# A nanobody against Chloroflexota adenylate kinase

The target is adenylate kinase from Chloroflexota, possibly a single domain of the protein. The site is an acidic helical face and the strand and loops beside it.

Target sequence: MSTADSNFPLGRRISVEGKGGKTTLSKALAKRFGLDFIEQDAIRHQANWVELPLEEHREVLRERFSAADEGWVSDGNYSAVKDMVMADVDTVIVLEFSLKVMMWRTFKRTLKRSFTRKVLWNGNREDWWTSFFSRESVLYDIWIRRDQFRLYALRTRDGMRDNVELIVIRTPKELNAFYEKYGLVRE

Starting nanobody: QVQLQESGGGLVQAGGSLRLSCAASGITISDFISAWYRQTPGKQRERIAIIFRSGRPFYVDSVKGRFTISRDDAKNTMYLQMNSLIPEDTAVYYCNLQKYRRRRSPYFWGRGTQVTVSS

Predicted structure:
Amino acid sequence: MSTADSNFPLGRRISVEGKGGKTTLSKALAKRFGLDFIEQDAIRHQANWVELPLEEHREVLRERFSAADEGWVSDGNYSAVKDMVMADVDTVIVLEFSLKVMMWRTFKRTLKRSFTRKVLWNGNREDWWTSFFSRESVLYDIWIRRDQFRLYALRTRDGMRDNVELIVIRTPKELNAFYEKYGLVRE
Amino acid sequence: QVQLQESGGGLVQAGGSLRLSCAASGITISDFISAWYRQTPGKQRERIAIIFRSGRPFYVDSVKGRFTISRDDAKNTMYLQMNSLIPEDTAVYYCNLQKYRRRRSPYFWGRGTQVTVSS
């Protein structure tokens, strides 16, 4: 039985999962509590866009966990290393926004990128239409996998030990309240 | 004082073999991630083999199956066995020790040893 440490109200090992701002939240948690920020995408996608083999990714993560003396915040949804993260985690935070919220946030990001690119480079307006409807767009990807996005909390719960705290954040209002509750600063 | 001393380089005919050694002093080599890099003139240094503290090795495709990285903890030495050498393997080979830390990850480099493969 562990006693809650007032300096680490979420424990020392935190996983942030789901979609919709997990990197920003993970950095804020790591900075606020002095934890090592571990971005799984950065481990997986090394320089020159070469992906590490699965077993090498696991070895790097093992070394990162060993080096995180004060604890860590893991940012990522990689099933290949999920067992390693869940074996040691104290708190799992799942960003499980509704499909409507996910589509709106992604739409705003896509529009911003398309507008900026268009204004800077060529002025051709046809490109931002293709951004909204392209099969390779983030919006298309979210639509195709919409059931998976709605099931993240359930999948995470299935793999959890009994003594792990699960926090599910379903709205931007709840996310803002979470930031306020723990004194977190975006960025 | 941490010192890495490389040995085993030299001139070899294509198809031949060499074994590079990297003897460490001032540290326990098994506490580190160990790697071999190589560099040809005018190009960036590239990692060709790595061995993690678990003892698991990984290789780039160009040397996989021909090179073997290993560690002898009793001798505090890392090795690179290089078989079936080809002229493209000609380079300066460096040993590297690295350990992850939160703020700065300490790393140590050897001075390098020349390997030349003649056709």
């Amino acid at each position: 039985m562990s006693t809650a440490d007032s300096n680490f109200p979420l424990g020392r090992r935190i996983s942030v999962e789901g979609k919709g701002g997990k990197t920003t939240l993970s950095k804020a948690l790591a900075k606020r509590f002095g934890l090592d920020f571990i971005e799984q995408d950065a481990i997986r996608h090394q320089a020159n866009w070469v992906e590490l083999p699965l077993e090498e990714h696991r070895e790097v993560l093992r070394e990162r966990f060993s080096a995180a003396d004060e604890g860590w915040v893991s940012d990522g949804n990689y099933s290949a290393v999920k067992d390693m993260v869940m074996a040691d985690v104290d708190t799992v935070i799942v960003l499980e926004f509704s499909l409507k919220v996910m589509m709106w946030r992604t739409f705003k990001r896509t529009l911003k990128r398309s507008f900026t690119r268009k204004v800077l480079w060529n002025g051709n307006r046809e490109d931002w239409w293709t951004s909204f409807f392209s099969r390779e767009s983030v919006l298309y990807d979210i639509w195709i996998r919409r059931d998976q996005f709605r099931l993240y909390a359930l999948r995470t719960r299935d793999g959890m030990r009994d003594n792990v705290e699960l926090i599910v954040i379903r709205t931007p209002k709840e996310l803002n309240a979470f930031y306020e509750k723990y004194g977190l600063v975006r960025e | 004082q941490v010192q890495l001393q490389e040995s085993g380089g030299g001139l070899v005919q294509a198809g031949g073999s060499l074994r590079l050694s990297c003897a460490a002093s001032g540290i326990t080599i098994s506490d580190f991630i160990s790697a071999w890099y190589r560099q040809t003139p005018g190009k960036q240094r590239e990692r060709i083999a790595i061995i993690f503290r678990s003892g698991r090795p990984f290789y780039v495709d160009s040397v996989k199956g021909r090179f073997t990285i290993s560690r002898d903890d009793a001798k505090n030495t890392m090795y690179l066995q290089m078989n079936s050498l080809i002229p493209e393997d000609t380079a300066v080979y460096y040993c590297n020790l690295q350990k992850y830390r939160r703020r700065r990850s300490p790393y140590f480099w050897g001075r390098g040893t020349q390997v030349t493969v003649s056709s």

Numbering runs sequentially along each chain, not by an antibody scheme. Every structure and binding outcome here is a computed prediction, with no experimental measurement behind it. Each step makes substitutions in the baseline, the best nanobody so far.

## CDR2 and CDR3 across the site

Problem: What do I50G, F52Y and F58I do together in CDR2?

Solution: The variant comes out far behind in the prediction, with no reliable pose. In the baseline, Ile50 only grazes target Glu56, while Phe52 and Phe58 together cover the helix from Glu55 to Glu63. Shrinking two side chains may hollow out this surface, but no single substitution can be blamed.

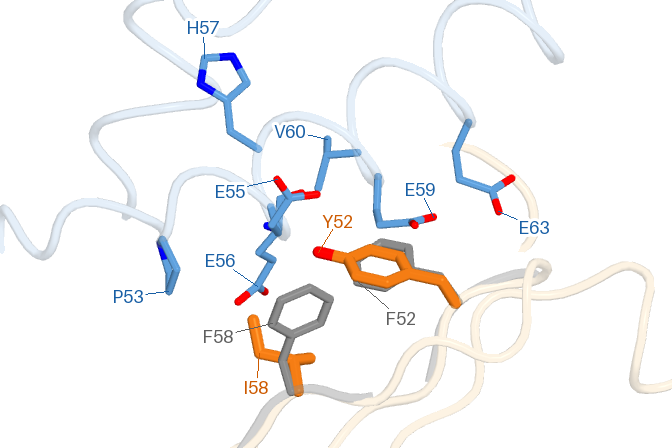
F52Y and F58I overlaid on the baseline pose near target Glu55, Glu56 and Glu59, with old side chains gray, new ones orange and target residues blue. Here and below, any dashes link polar atoms that lie close in one sampled model; the text counts only contacts that most of the models share.

Problem: How does R102H fare in CDR3?

Solution: It is predicted to destabilize the complex severely. The binder's Arg102 lies against target Gly34 and Asp36, whereas the histidine variant finds no dependable placement. A shorter, mostly neutral side chain may suit that acidic edge less well.

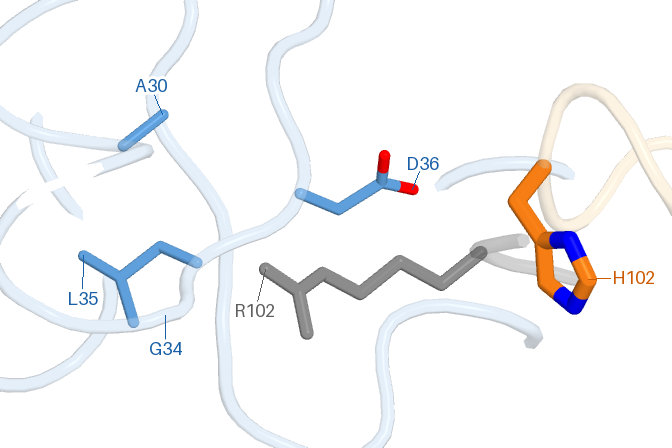
R102H overlaid on the baseline pose near target Gly34, Leu35 and Asp36.

Problem: What follows from S54K, F58K and Y100E?

Solution: The combination is far inferior by the score, and its binding mode is uncertain. It replaces Ser54, which hydrogen-bonds to target Glu59, and two rings that rest on the helix. Glutamate at binder position 100 would also sit near target Glu63, so repulsion may contribute.

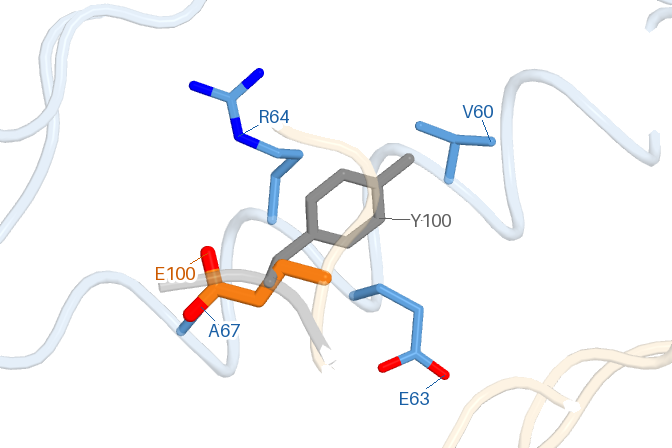
Y100E overlaid on the baseline pose near target Val60, Glu63 and Arg64.

Problem: What is the effect of R53L in CDR2?

Solution: The prediction puts it far behind, without a convincing pose. The binder's Arg53 holds target Glu63 through packing, a salt bridge and a backbone hydrogen bond, and also hydrogen-bonds to Ser66. Leucine has neither charge nor a side-chain donor, which probably explains the loss.

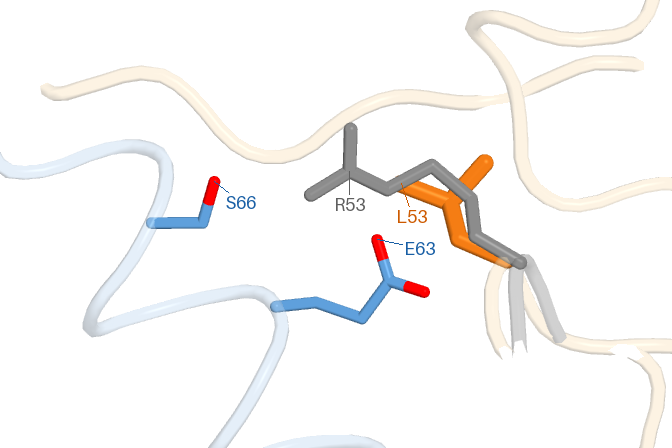
R53L beside target Glu63 and Ser66.

Problem: What does F52Y do alone?

Solution: It is predicted to stabilize the complex and joins the baseline. Like phenylalanine, Tyr52 packs against target Glu56, Glu59 and Val60, but it gives up Glu63 and gains a hydrogen bond to Glu56. The hydroxyl likely suits this rim of carboxylates. The first step's loss therefore seems to involve its other substitutions.

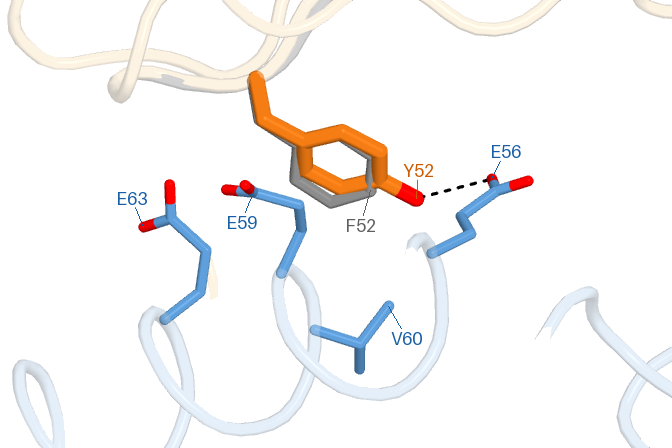
F52Y among target Glu56, Glu59, Val60 and Glu63.

Problem: How does this baseline respond to R102F?

Solution: The variant is much inferior by the score and cannot be placed with confidence. Here the binder's Arg102 hydrogen-bonds to the backbone of target Gly34 and leans on Asp36. A phenyl ring cannot donate that bond, which may matter in this version of CDR3.

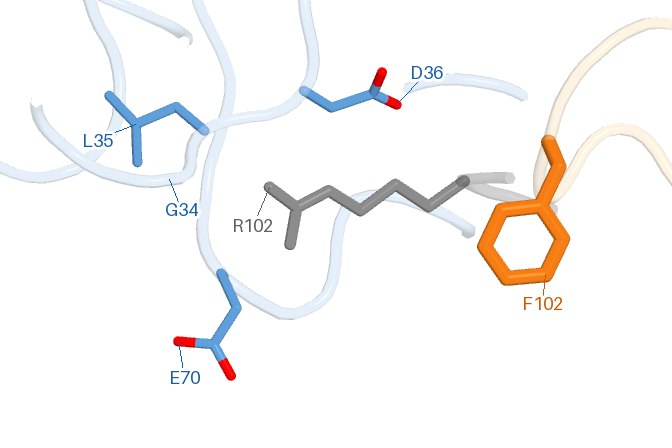
R102F overlaid on the baseline pose near target Gly34, Asp36 and Glu70.

Problem: What does R56K change in CDR2?

Solution: Lysine comes out ahead in the prediction and is carried forward. The binder's Arg56 forms a salt bridge with target Glu55 and packs against Glu59, while Lys56 keeps only the packing. The positive charge is preserved, but the contacts do not explain the gain.

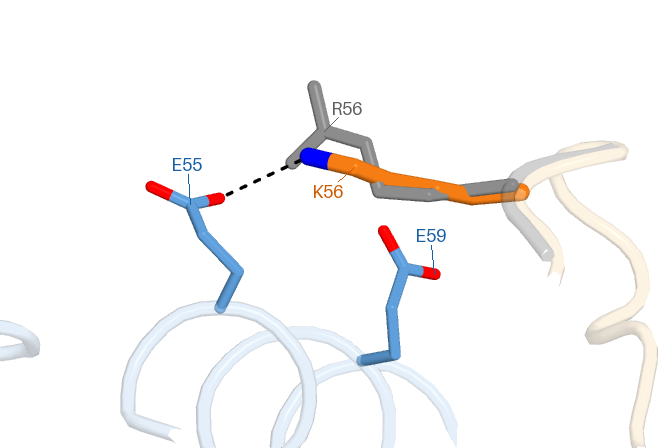
R56K beside target Glu55 and Glu59.

## CDR1 at the helix

Problem: What happens with I33Y?

Solution: A large destabilization is predicted, and no trustworthy pose emerges. The binder's Ile33 rests on target Glu63, which Arg53 and Tyr100 also contact. A bulky ring may crowd this cluster.

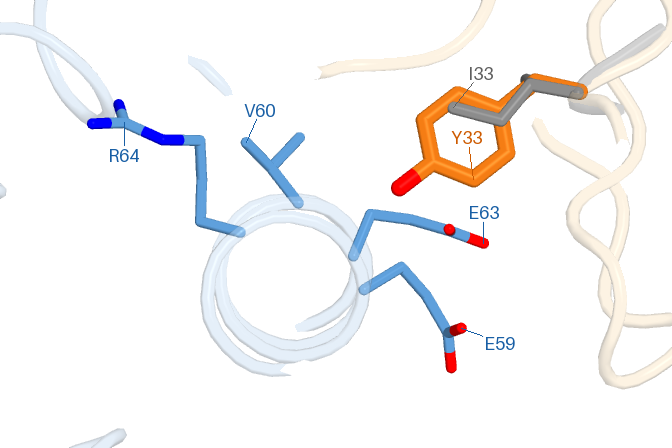
I33Y overlaid on the baseline pose near target Glu59, Val60, Glu63 and Arg64.

## CDR3 and neighboring CDR2 positions

Problem: How does R102T compare with the baseline?

Solution: Threonine falls far behind in the prediction, leaving the pose unresolved. The binder's Arg102 packs against target Gly34 and bonds to its backbone. Threonine can donate a hydrogen bond but is probably too short to make this one.

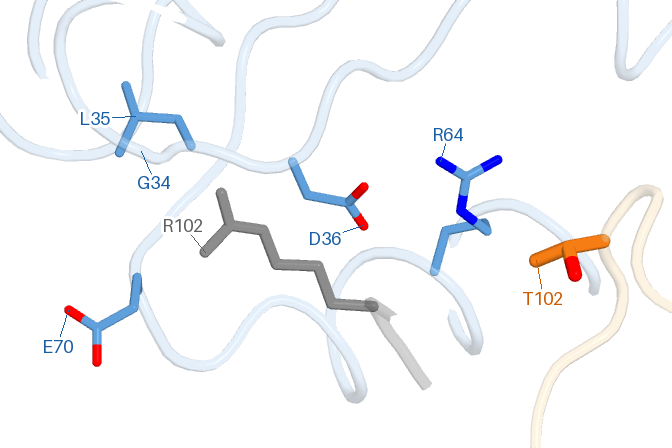
R102T overlaid on the baseline pose near target Gly34, Leu35 and Asp36.

Problem: What comes of K99R, R101I and P106E in CDR3?

Solution: The trio is superior by the score, and all three enter the baseline. Positions 99 and 106 make no lasting target contact before or after, and position 101 only brushes target Ala67 either way. Nearby, the binder's Arg103 gains packing on Asp36 while Arg102 loses its packing on Gly34. The loop may have resettled, though no one substitution can be credited.

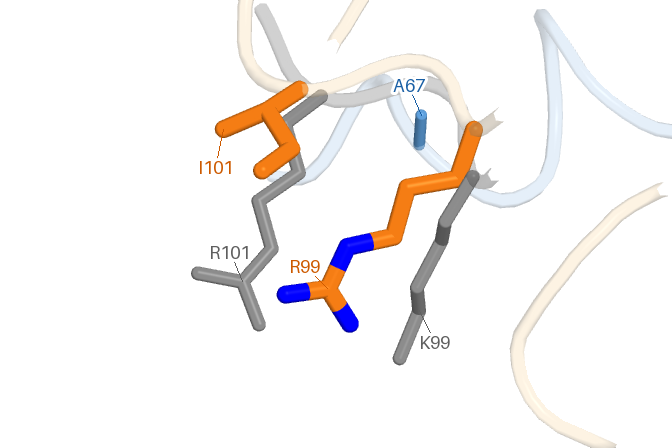
R101I and K99R with target Ala67.

Problem: What do F58H, Y100H and R102K do as a set?

Solution: They are predicted to destabilize the complex greatly, and no firm pose results. The binder's Arg102 now only skims target Asp36, Ala67 and Glu70, whereas Phe58 and Tyr100 pack along the helix. The smaller, more polar histidine rings are thus plausible causes, although the effects are not separated.

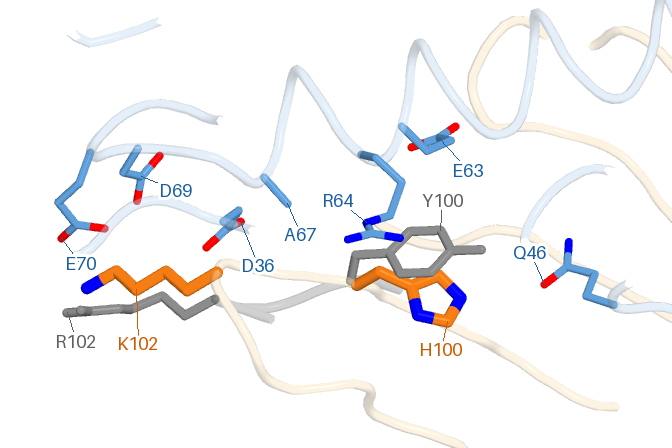
Y100H and R102K overlaid on the baseline pose near target Asp36, Glu63, Arg64 and Glu70.

Problem: What is the result of P57A, R102F and Y107E?

Solution: This design comes out ahead in the prediction and becomes the baseline. Positions 57 and 107 have no steady contact in either form. The binder's Phe102 packs against target Leu35, Asp36 and Glu70, and Arg103 trades its Asp36 packing for a hydrogen bond to the Ala30 backbone.

R102F lost heavily in an earlier setting, so context matters. With arginine already loosened from target Gly34, a ring may now have less to disrupt, but the accompanying substitutions could also be responsible.

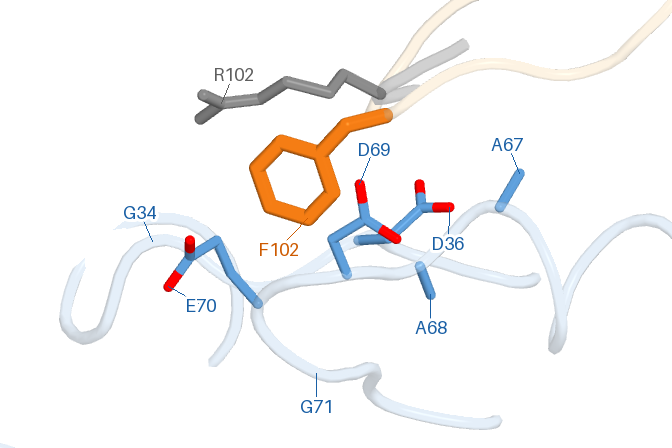
R102F near target Gly34, Asp36 and Glu70.

Problem: Where do Y52Q, I101L and F102L leave the design?

Solution: By the score it is far inferior, with no credible pose. Position 101 has only a glancing contact with target Ala67 to lose. Tyr52 packs on the helix and bonds to Glu56, and Phe102 covers the strand and loop edge, so removing these rings is the likelier cause.

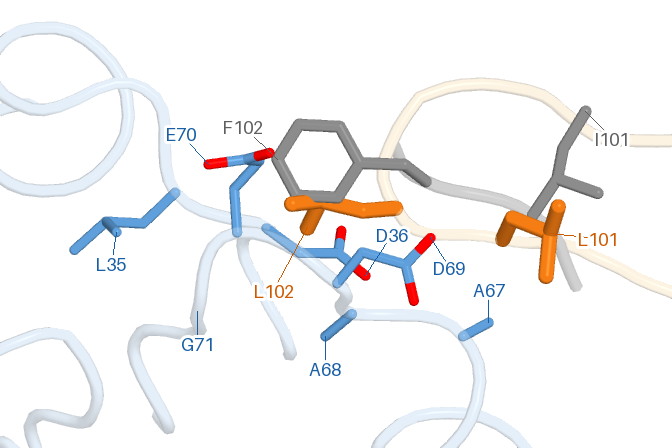
F102L and I101L overlaid on the baseline pose near target Leu35, Asp36, Ala67 and Glu70.

Problem: What does F58H do by itself?

Solution: It comes out far behind in the prediction. The binder's Phe58 packs against target Glu55, Glu56 and Glu59, but His58 keeps no steady contact. The pose shifts, and Arg53 loses its hydrogen bond to Ser66. The phenyl ring probably helps seat CDR2 by lying across the glutamates' nonpolar stems.

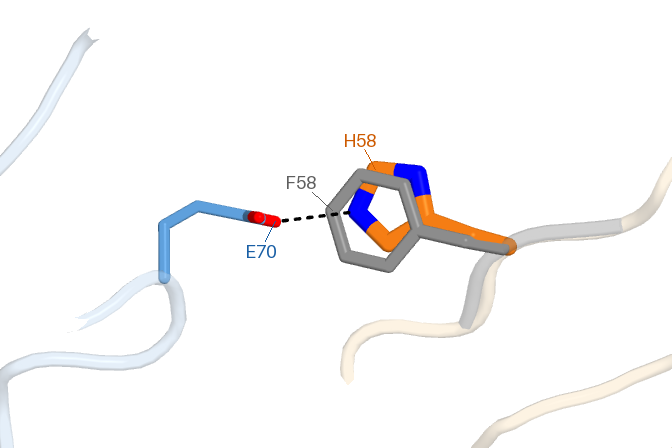
F58H with target Glu70, the old binder overlaid on the new pose.

Problem: How do I33L, K56G and Y100D fare together?

Solution: The predicted complex is strongly destabilized, and its pose is undetermined. In the baseline, Ile33 touches target Glu63, Lys56 touches Glu59, and Tyr100 spans Val60, Glu63 and Arg64. Lost packing and a more negative binder facing an acidic helix could both contribute.

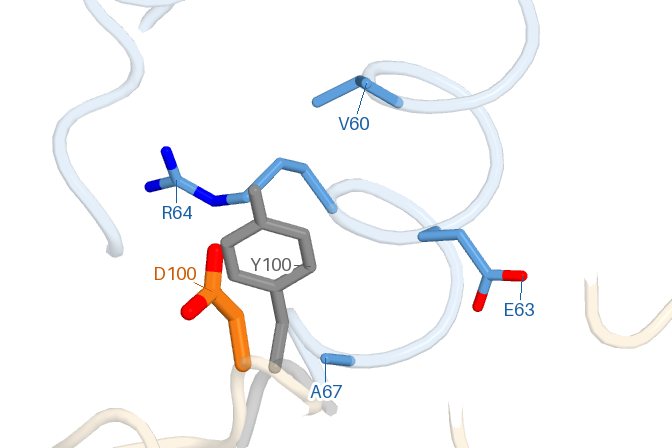
Y100D overlaid on the baseline pose near target Val60, Glu63 and Arg64.

Problem: What is the effect of S54V, Y100F and F102W?

Solution: The variant is inferior by the score, though less drastically than the other losers. Val54 cannot make serine's hydrogen bond to target Glu59. Phe100 keeps tyrosine's packing partners, and Trp102 extends its contacts to Gly34 and Ala68.

Elsewhere, the binder's Arg103 swaps its Ala30 bond for packing on Asp36, and its Lys56 comes close to the like-charged target Arg62. The lost bonds and repulsion may outweigh the wider packing.

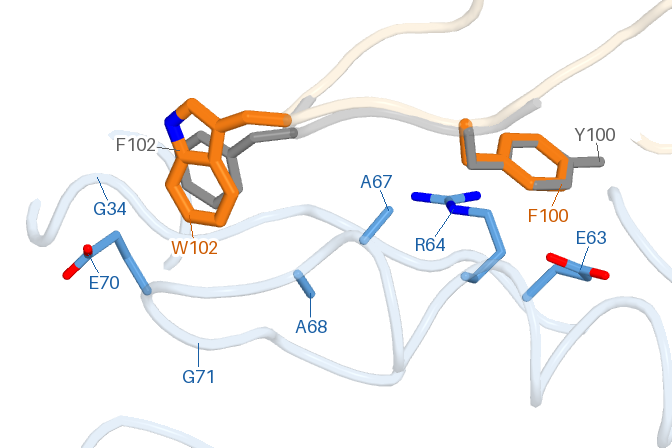
F102W and Y100F near target Gly34, Glu63, Arg64 and Glu70.

## The whole interface

The best design carries F52Y, R56K, P57A, K99R, R101I, R102F, P106E and Y107E. It comes out far ahead of the start in the prediction, with a confidently modelled interface.

Final nanobody: QVQLQESGGGLVQAGGSLRLSCAASGITISDFISAWYRQTPGKQRERIAIIYRSGKAFYVDSVKGRFTISRDDAKNTMYLQMNSLIPEDTAVYYCNLQRYIFRRSEEFWGRGTQVTVSS

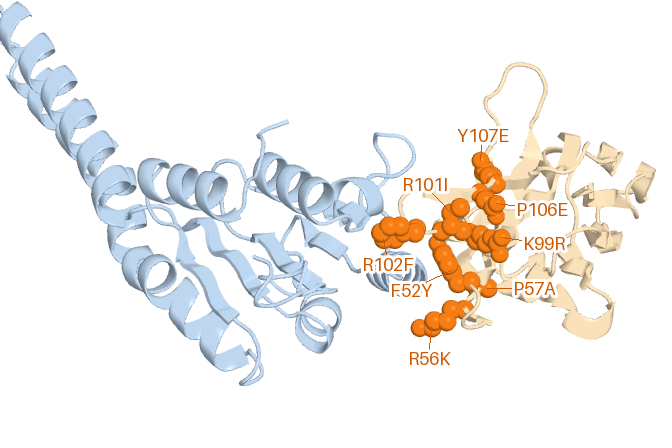
The final complex, with the target pale blue, the binder pale orange and side chains that differ from the start as orange spheres.

Along the target's acidic helix, the predictions favor aromatic packing surrounded by polar partners. Binder Tyr52, Phe58 and Tyr100 supply the rings, and Ile33 fits against target Glu63. Arg53 anchors Glu63 and Ser66, Ser54 bonds to Glu59, and lysine is preferred to arginine at binder position 56. Framework Arg47, never varied, forms a salt bridge with target Glu56.

At the strand and loop edge, the predictions favor Phe102 against target Leu35, Asp36 and Glu70, with Arg103 bonding to the backbones of Ala30 and Leu35. That preference appears only once the surrounding sequence has changed.

The predictions disfavor leucine at binder position 53, histidine at 58 and tyrosine at 33, as well as replacing Arg102 while it still holds target Gly34. Acidic residues at position 100 and the loss of rings at 52 or 102 also look unfavorable, though that evidence comes only from combined substitutions.